Mutating a minibinder against a DUF1795 protein

A tyrosine on one strand of the target offered the starting binder both a backbone to pair with and a ring to pack against. The target was a DUF1795 domain-containing protein from Polyangiaceae, and the binder was a 64-residue minibinder.

Target sequence: MSIYYMNEAAFDLPEGFVDRTVNYLEGRSPQGTPVALLVQREPFPEGKTLRQATTAHVNDAKKRLRAYTVLFEREVQVSEVPAIDLGVRWRDEKGMVYTRQVHLVLDRTHTIVAGETPFEEREYCDTYVDHVLASLRLRD

Starting binder: MRRRRRSLTITLFDDGGKLYAYVRAGGKSVVVEAEAADISDPVDVFRFIRKVIADNEDLKRLFQ

Modelled complex:
Amino acid sequence: MSIYYMNEAAFDLPEGFVDRTVNYLEGRSPQGTPVALLVQREPFPEGKTLRQATTAHVNDAKKRLRAYTVLFEREVQVSEVPAIDLGVRWRDEKGMVYTRQVHLVLDRTHTIVAGETPFEEREYCDTYVDHVLASLRLRD
Amino acid sequence: MRRRRRSLTITLFDDGGKLYAYVRAGGKSVVVEAEAADISDPVDVFRFIRKVIADNEDLKRLFQ
Repeated sequence: MSIYYMNEAAFDLPEGFVDRTVNYLEGRSPQGTPVALLVQREPFPEGKTLRQATTAHVNDAKKRLRAYTVLFEREVQVSEVPAIDLGVRWRDEKGMVYTRQVHLVLDRTHTIVAGETPFEEREYCDTYVDHVLASLRLRD
Repeated sequence: MRRRRRSLTITLFDDGGKLYAYVRAGGKSVVVEAEAADISDPVDVFRFIRKVIADNEDLKRLFQ
């Protein structure tokens, strides 16, 4: 009942299918550091709000990641779609990591647009994620 | 401006009660087993992808 878009074409997606595709793109910061952009998709639970689904991500990540800290969490609009905007930091073996992640529901799918950099380059992470969000155009 | 992007796509699927990731990049592909925790939060997915790339020579060369 909805149109599914891929790089090459679009088609009608029958009811009952959930897009579980992950898109990963790599770039480099002005300092030459590898940086990444991610689009993650998962089923949106029946009877849950986006806030509840996002909180589940946070609670689960806290159990598994070292020094996981939510730096901010705010409700925003992305192309007139309600979204939850999260900035988190956590420690991997090479140091502190910053992950920006923006959660929204598109066509019954919990969609997450995320960027990740070393913590010291978090401003660049915010810059390219903000650019992606500002340029986002939803398909009918 | 059309140039080759350093990009990767994963399609997740279940088979035999196990979760798998069909990973594609630059005409290369690999199927790897995944745990639910590998694809839970974006942090997990970033780590999983980096591991898949590092563990597969064809993918490693594409992202070098």

Nothing was measured in a lab: all structures were predicted, and each effect was judged from a computed score for the interface. Each trial mutated the working design, the best one up to that point. Below, target residues are labelled as such, and all others belong to the binder.

Trial 1. Ser7 to Ile changed a strand residue lying against target Leu25, while Val31 to Thr changed one with no steady target contact. The pair was predicted to be strongly deleterious. Ile7 only grazed target Tyr24, and Thr31 stayed out of the interface. The contacts did little to explain so large an effect.

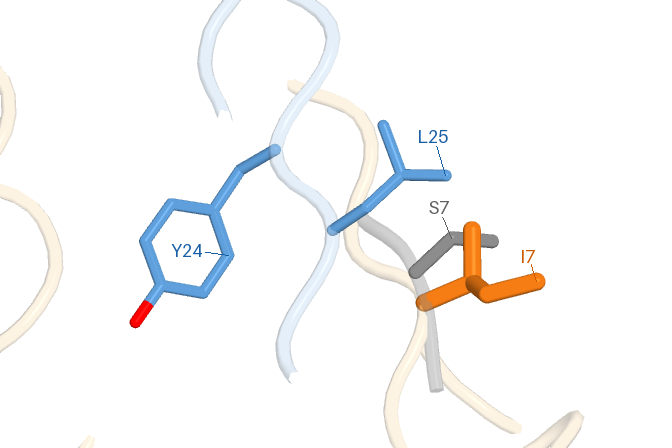
Ser7 to Ile near target Tyr24 and Leu25, with the old side chain gray, the new one orange and target residues blue. Here and below, any dashes link polar atoms that lie close in one sampled model; the description keeps to bonds found in a majority of the models.

Trial 2. Ser40 to His and Asp41 to His replaced small polar residues. Ser40 had hydrogen-bonded to target Gln40 and Asp60, and Asp41 to target His57 and Gln101. The variant was inferior by the score. His41 reached target Tyr68, but the bonds to target Asp60 and Gln101 disappeared, perhaps because the rings were too bulky for this polar patch.

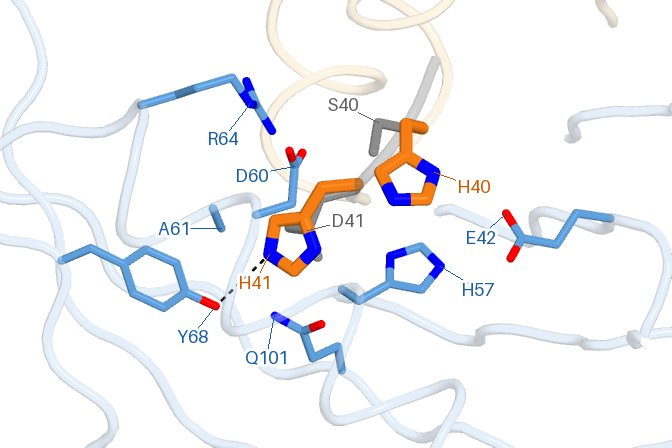
Asp41 to His and Ser40 to His, with target His57, Asp60, Tyr68 and Gln101.

Trial 3. Ser7 to Ile, beside target Leu25, returned with Ile39 to Phe and Val43 to Ile. Ile39 had brushed target Gln40, and Val43 had sat among target Leu65, Trp90 and Thr99. The combination was predicted to be beneficial and became the working design. Phe39 met target Val22 and made a backbone hydrogen bond with target Gln40, Ile43 added target Tyr68, and Ile7 stayed on target Leu25. Fuller hydrophobic packing probably helped, though no mutation could be credited alone.

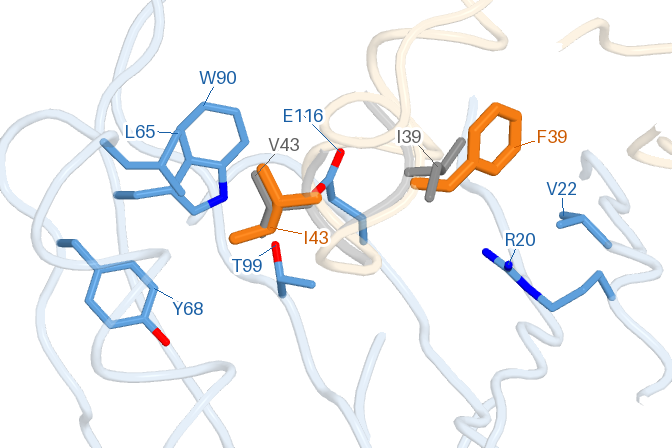
Val43 to Ile and Ile39 to Phe, with target Val22, Leu65, Tyr68 and Trp90.

Trial 4. Arg6 to Val accompanied Phe46 to Tyr. Arg6 had held target Glu26 by backbone pairing and a salt bridge, while Phe46 had covered a patch including target Tyr24, Leu38 and Ala114. This was predicted to be very harmful. Val6 lost both bonds, and Tyr46 lost target Leu38 and Ala114, so either site could have been responsible.

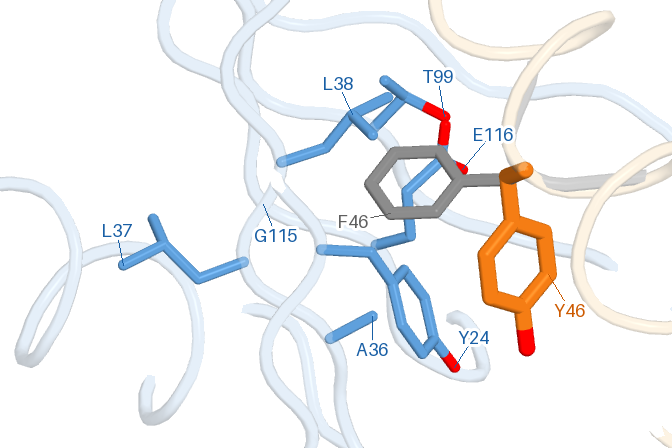
Phe46 to Tyr among target Tyr24, Ala36, Leu38 and Glu116.

Trial 5. The mutations were Arg6 to Gln, Ile10 to Tyr and Phe63 to Tyr. Arg6 and Ile10 had paired with the backbones of target Glu26 and Val22, and Phe63 had rested on target Tyr24 and Glu26. By the score, the result was far inferior. Tyr63 kept its partners, but both backbone pairings vanished, suggesting a loosened binder strand.

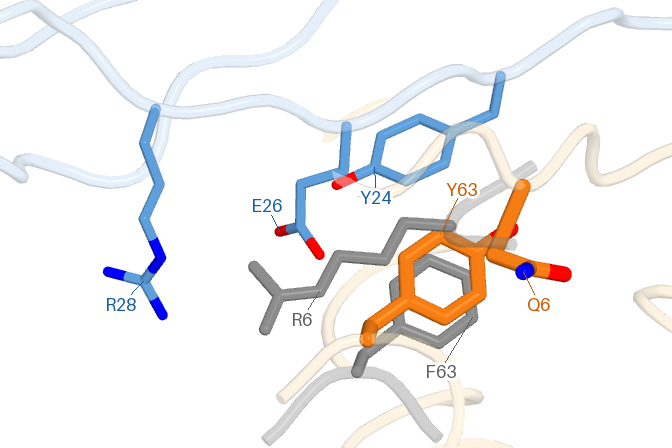
Arg6 to Gln and Phe63 to Tyr, with target Tyr24, Glu26 and Arg28.

Trial 6. Arg6 to Glu reversed the charge facing target Glu26, and Ile43 to Lys altered the contact with target Leu65, Tyr68 and Trp90. The predicted effect was severely deleterious. The binder could not be placed reliably, so charge repulsion and the cost of burying lysine remained only plausible explanations.

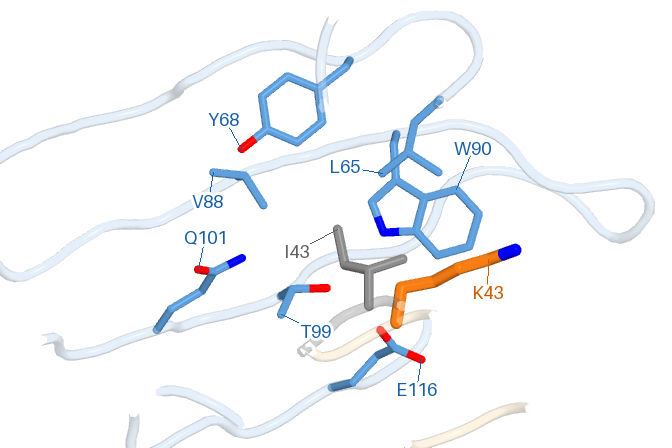
Ile43 to Lys among target Leu65, Tyr68 and Trp90.

Trial 7. Phe39 to Tyr and Val45 to Thr introduced hydroxyls where both old residues had touched target Val22 and Gln40. The variant scored as far inferior. Thr45 gained a hydrogen bond to target Gln40, but Tyr39 left target Val22. This patch seemed to prefer nonpolar partners.

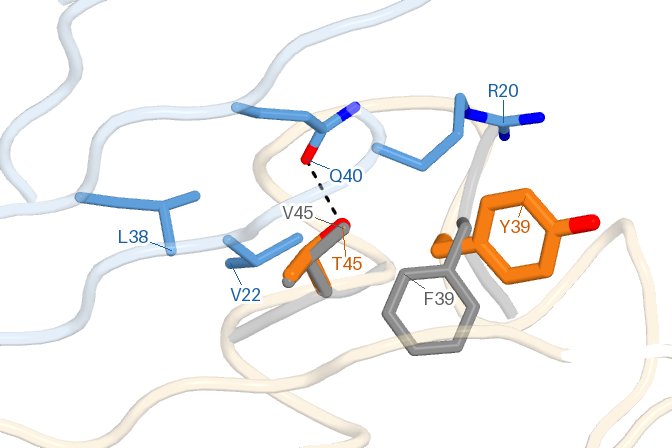
Val45 to Thr and Phe39 to Tyr, with target Val22, Leu38 and Gln40.

Trial 8. Asp44 to Trp replaced the salt-bridge partner of target Arg64, and Ile49 to Trp enlarged a residue touching target Tyr24. Together they were predicted to be highly harmful. No dependable binding arrangement emerged, possibly because the large rings crowded the helix away.

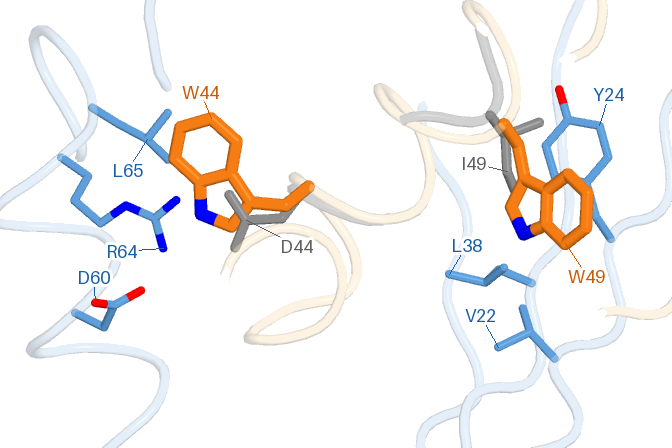
Asp44 to Trp and Ile49 to Trp, with target Tyr24, Asp60 and Arg64.

Trial 9. Arg6 to Ser shortened the partner of target Glu26, while Ile53 to Tyr enlarged a residue that scarcely reached target Tyr24. The score marked this as far inferior. Tyr53 now packed against that tyrosine, but Ser6 lost the bonds to target Glu26, which probably mattered more.

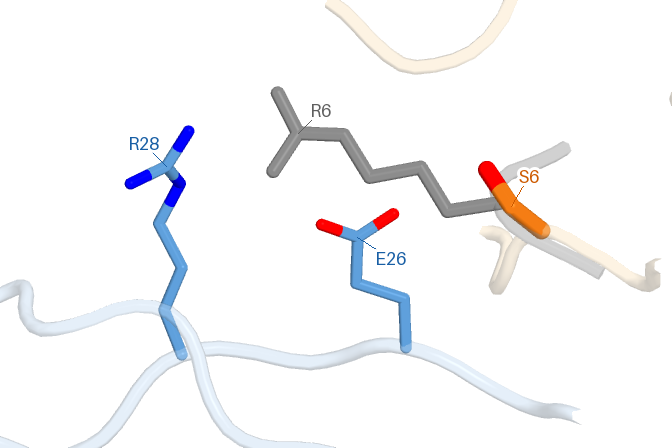
Arg6 to Ser beside target Glu26 and Arg28.

Trial 10. Phe39 to Leu and Arg47 to Gln changed residues resting on target Val22 and Trp90, respectively. They were predicted to be harmful. Gln47 retained its contact, whereas Leu39 merely skimmed target Gln40, suggesting that leucine lacked the ring's reach.

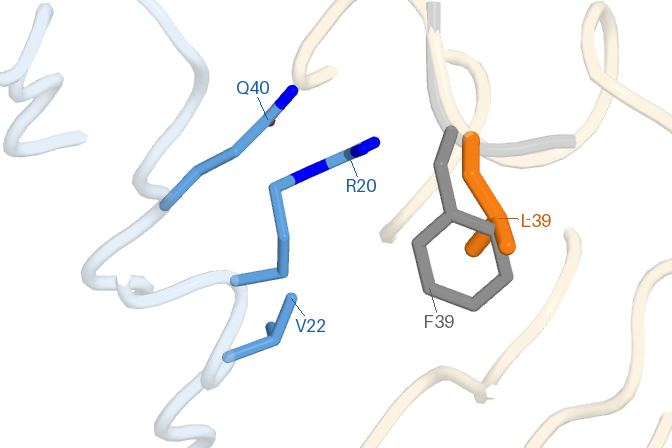
Phe39 to Leu near target Arg20, Val22 and Gln40.

Trial 11. Leu8 to Asp came with Asp44 to Asn. Leu8 had paired with and packed against target Tyr24, and Asp44 had formed a salt bridge with target Arg64. A strongly deleterious effect was predicted. Asn44 kept a hydrogen bond, but Asp8 lost steady contact, and Arg5 replaced Arg6 in pairing with target Glu26. Charge at a hydrophobic position may have shifted the strand.

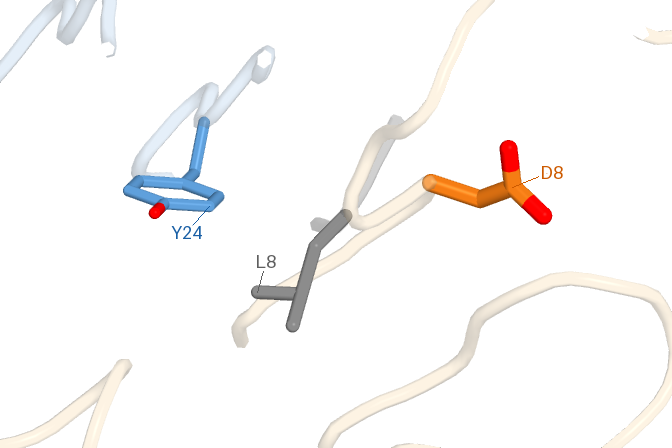
Leu8 to Asp beside target Tyr24.

Trial 12. Ile10 to Thr, Leu12 to Arg and Arg50 to Ile changed the respective partners of target Val22, Arg20 and Glu116. The set was far inferior by the score. Its placement was too uncertain to assign contacts, although an arginine facing target Arg20 could have been repelled.

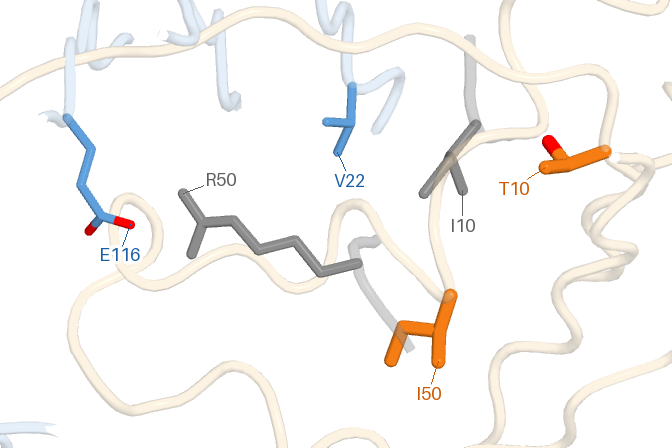
Ile10 to Thr and Arg50 to Ile, overlaid on the earlier design's pose, with target Val22 and Glu116.

Trial 13. Ser40 to Ala was paired with Phe46 to His. Ser40 had made a backbone hydrogen bond with target His57, and Phe46 had lain across target Tyr24, Leu38, Glu116 and their neighbours. The pair was predicted to be helpful and was carried forward. Ala40 kept the backbone bond, while His46 hydrogen-bonded to target Glu116, which lost its salt bridge with Arg50. The new bond may have contributed, but neither mutation was tested alone.

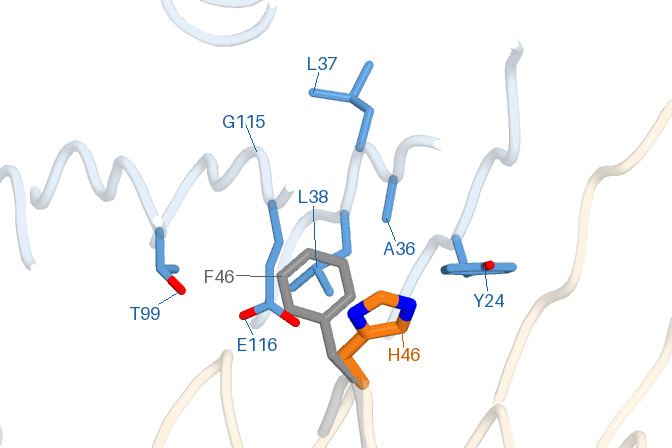
Phe46 to His among target Tyr24, Ala36, Leu38 and Glu116.

Trial 14. Leu8 to Phe, Leu12 to Glu and Arg50 to Met altered residues that had touched target Tyr24, Arg20 and, faintly, Asp92. They were predicted to be very harmful. Phe8 kept its contacts, Glu12 formed a salt bridge with target Arg20, and Met50 reached target Tyr24. Packing lost by Arg6 and Phe39 may have outweighed these gains.

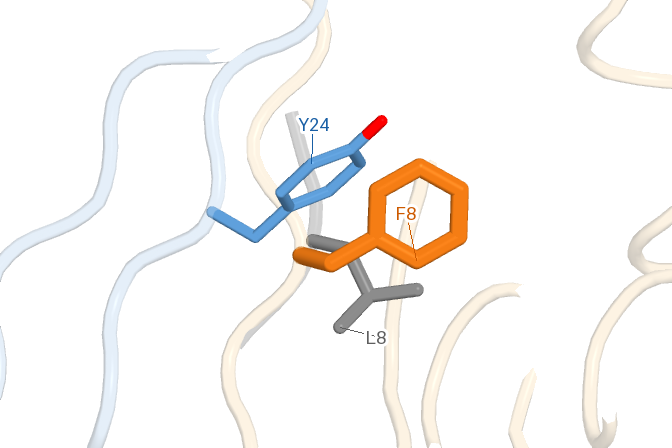
Leu8 to Phe beside target Tyr24.

Trial 15. Leu12 to Pro changed the neighbour of target Arg20, and His46 to Met replaced the hydrogen-bond partner of target Glu116. Superior by the score, this variant became the working design. Pro12 stayed on target Arg20, and Met46 lay against target Tyr24, Leu38 and Glu116. Arg50 regained its salt bridge, while Thr9 and Ile10 gained packing on target Thr21 and Val22. The benefit may therefore have been partly indirect.

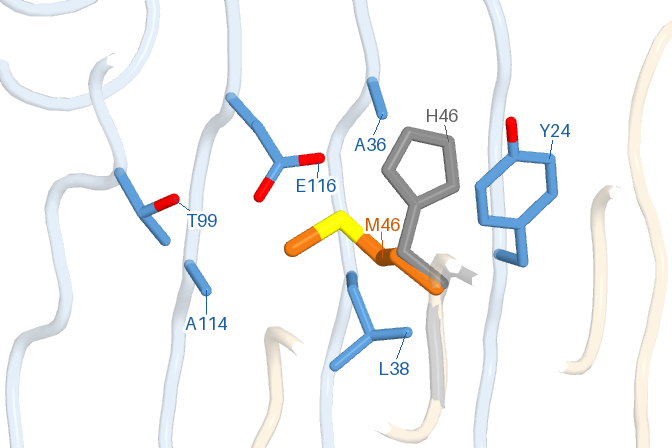
His46 to Met among target Tyr24, Leu38 and Glu116.

Trial 16. Pro42 to Ile changed a residue nestled among target Leu38, Gln40, Gln101, Ile112 and Ala114, and Arg47 to Thr one lying on target Trp90. The outcome was predicted to be strongly deleterious. Ile42 kept those neighbours, but Thr47 hardly reached the tryptophan, and Asp41 lost its bond to target Gln101. Proline may have been shaping the start of the helix.

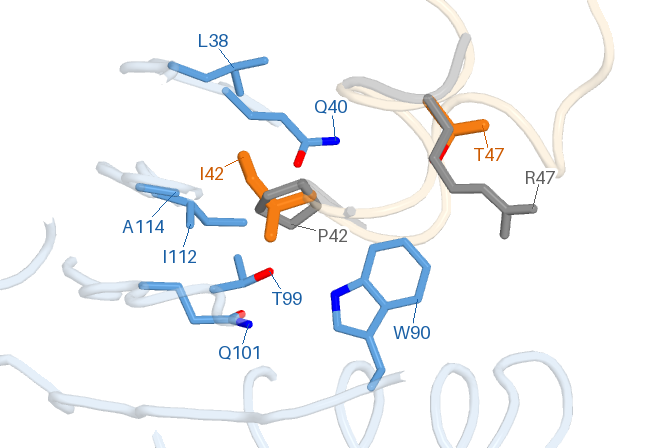
Pro42 to Ile and Arg47 to Thr, with target Leu38, Gln40, Trp90 and Gln101.

Trial 17. Phe39 to Leu was combined with Asp41 to Glu. Phe39 had contacted target Val22 and Gln40, and Asp41 had bonded to target His57 and Gln101. The score placed the variant as far inferior. Leu39 again lost target Val22, Glu41 lost target Gln101 and approached target Asp60, and Arg6 lost its backbone pairing. Poorer packing and charge repulsion were likely contributors.

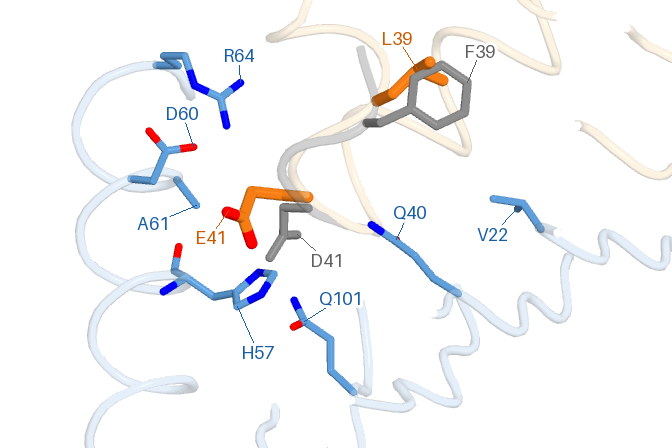
Asp41 to Glu and Phe39 to Leu, with target Val22, His57, Asp60 and Gln101.

The best design came from trial 15 and was far superior to the start by the score, with a confidently predicted interface. It carried Ser7 to Ile, Leu12 to Pro, Ile39 to Phe, Ser40 to Ala, Val43 to Ile and Phe46 to Met.

Final binder: MRRRRRILTITPFDDGGKLYAYVRAGGKSVVVEAEAADFADPIDVMRFIRKVIADNEDLKRLFQ

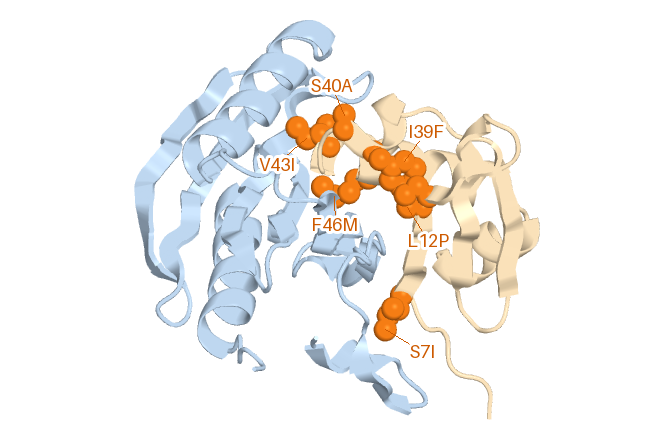
The final complex, with the target pale blue, the binder pale orange and side chains that differ from the start as orange spheres.

Because mutations always came in groups, preferences at single positions remained inferences. The predictions favored a binder strand paired with target Val22, Tyr24 and Glu26, using arginine at position 6 and aliphatic side chains at 8 and 10. Around the helices, they favored phenylalanine at 39, a short aspartate at 41, proline at 42, and nonpolar residues at 43 and 45. Position 46 accepted histidine, but the best design used methionine. That design also kept Arg47 against target Trp90, and salt bridges from Asp44 and Arg50 to target Arg64 and Glu116. The predictions disfavored variants that replaced Arg6, put charges or hydroxyls into the hydrophobic contacts, enlarged Asp41, or placed tryptophans at 44 and 49.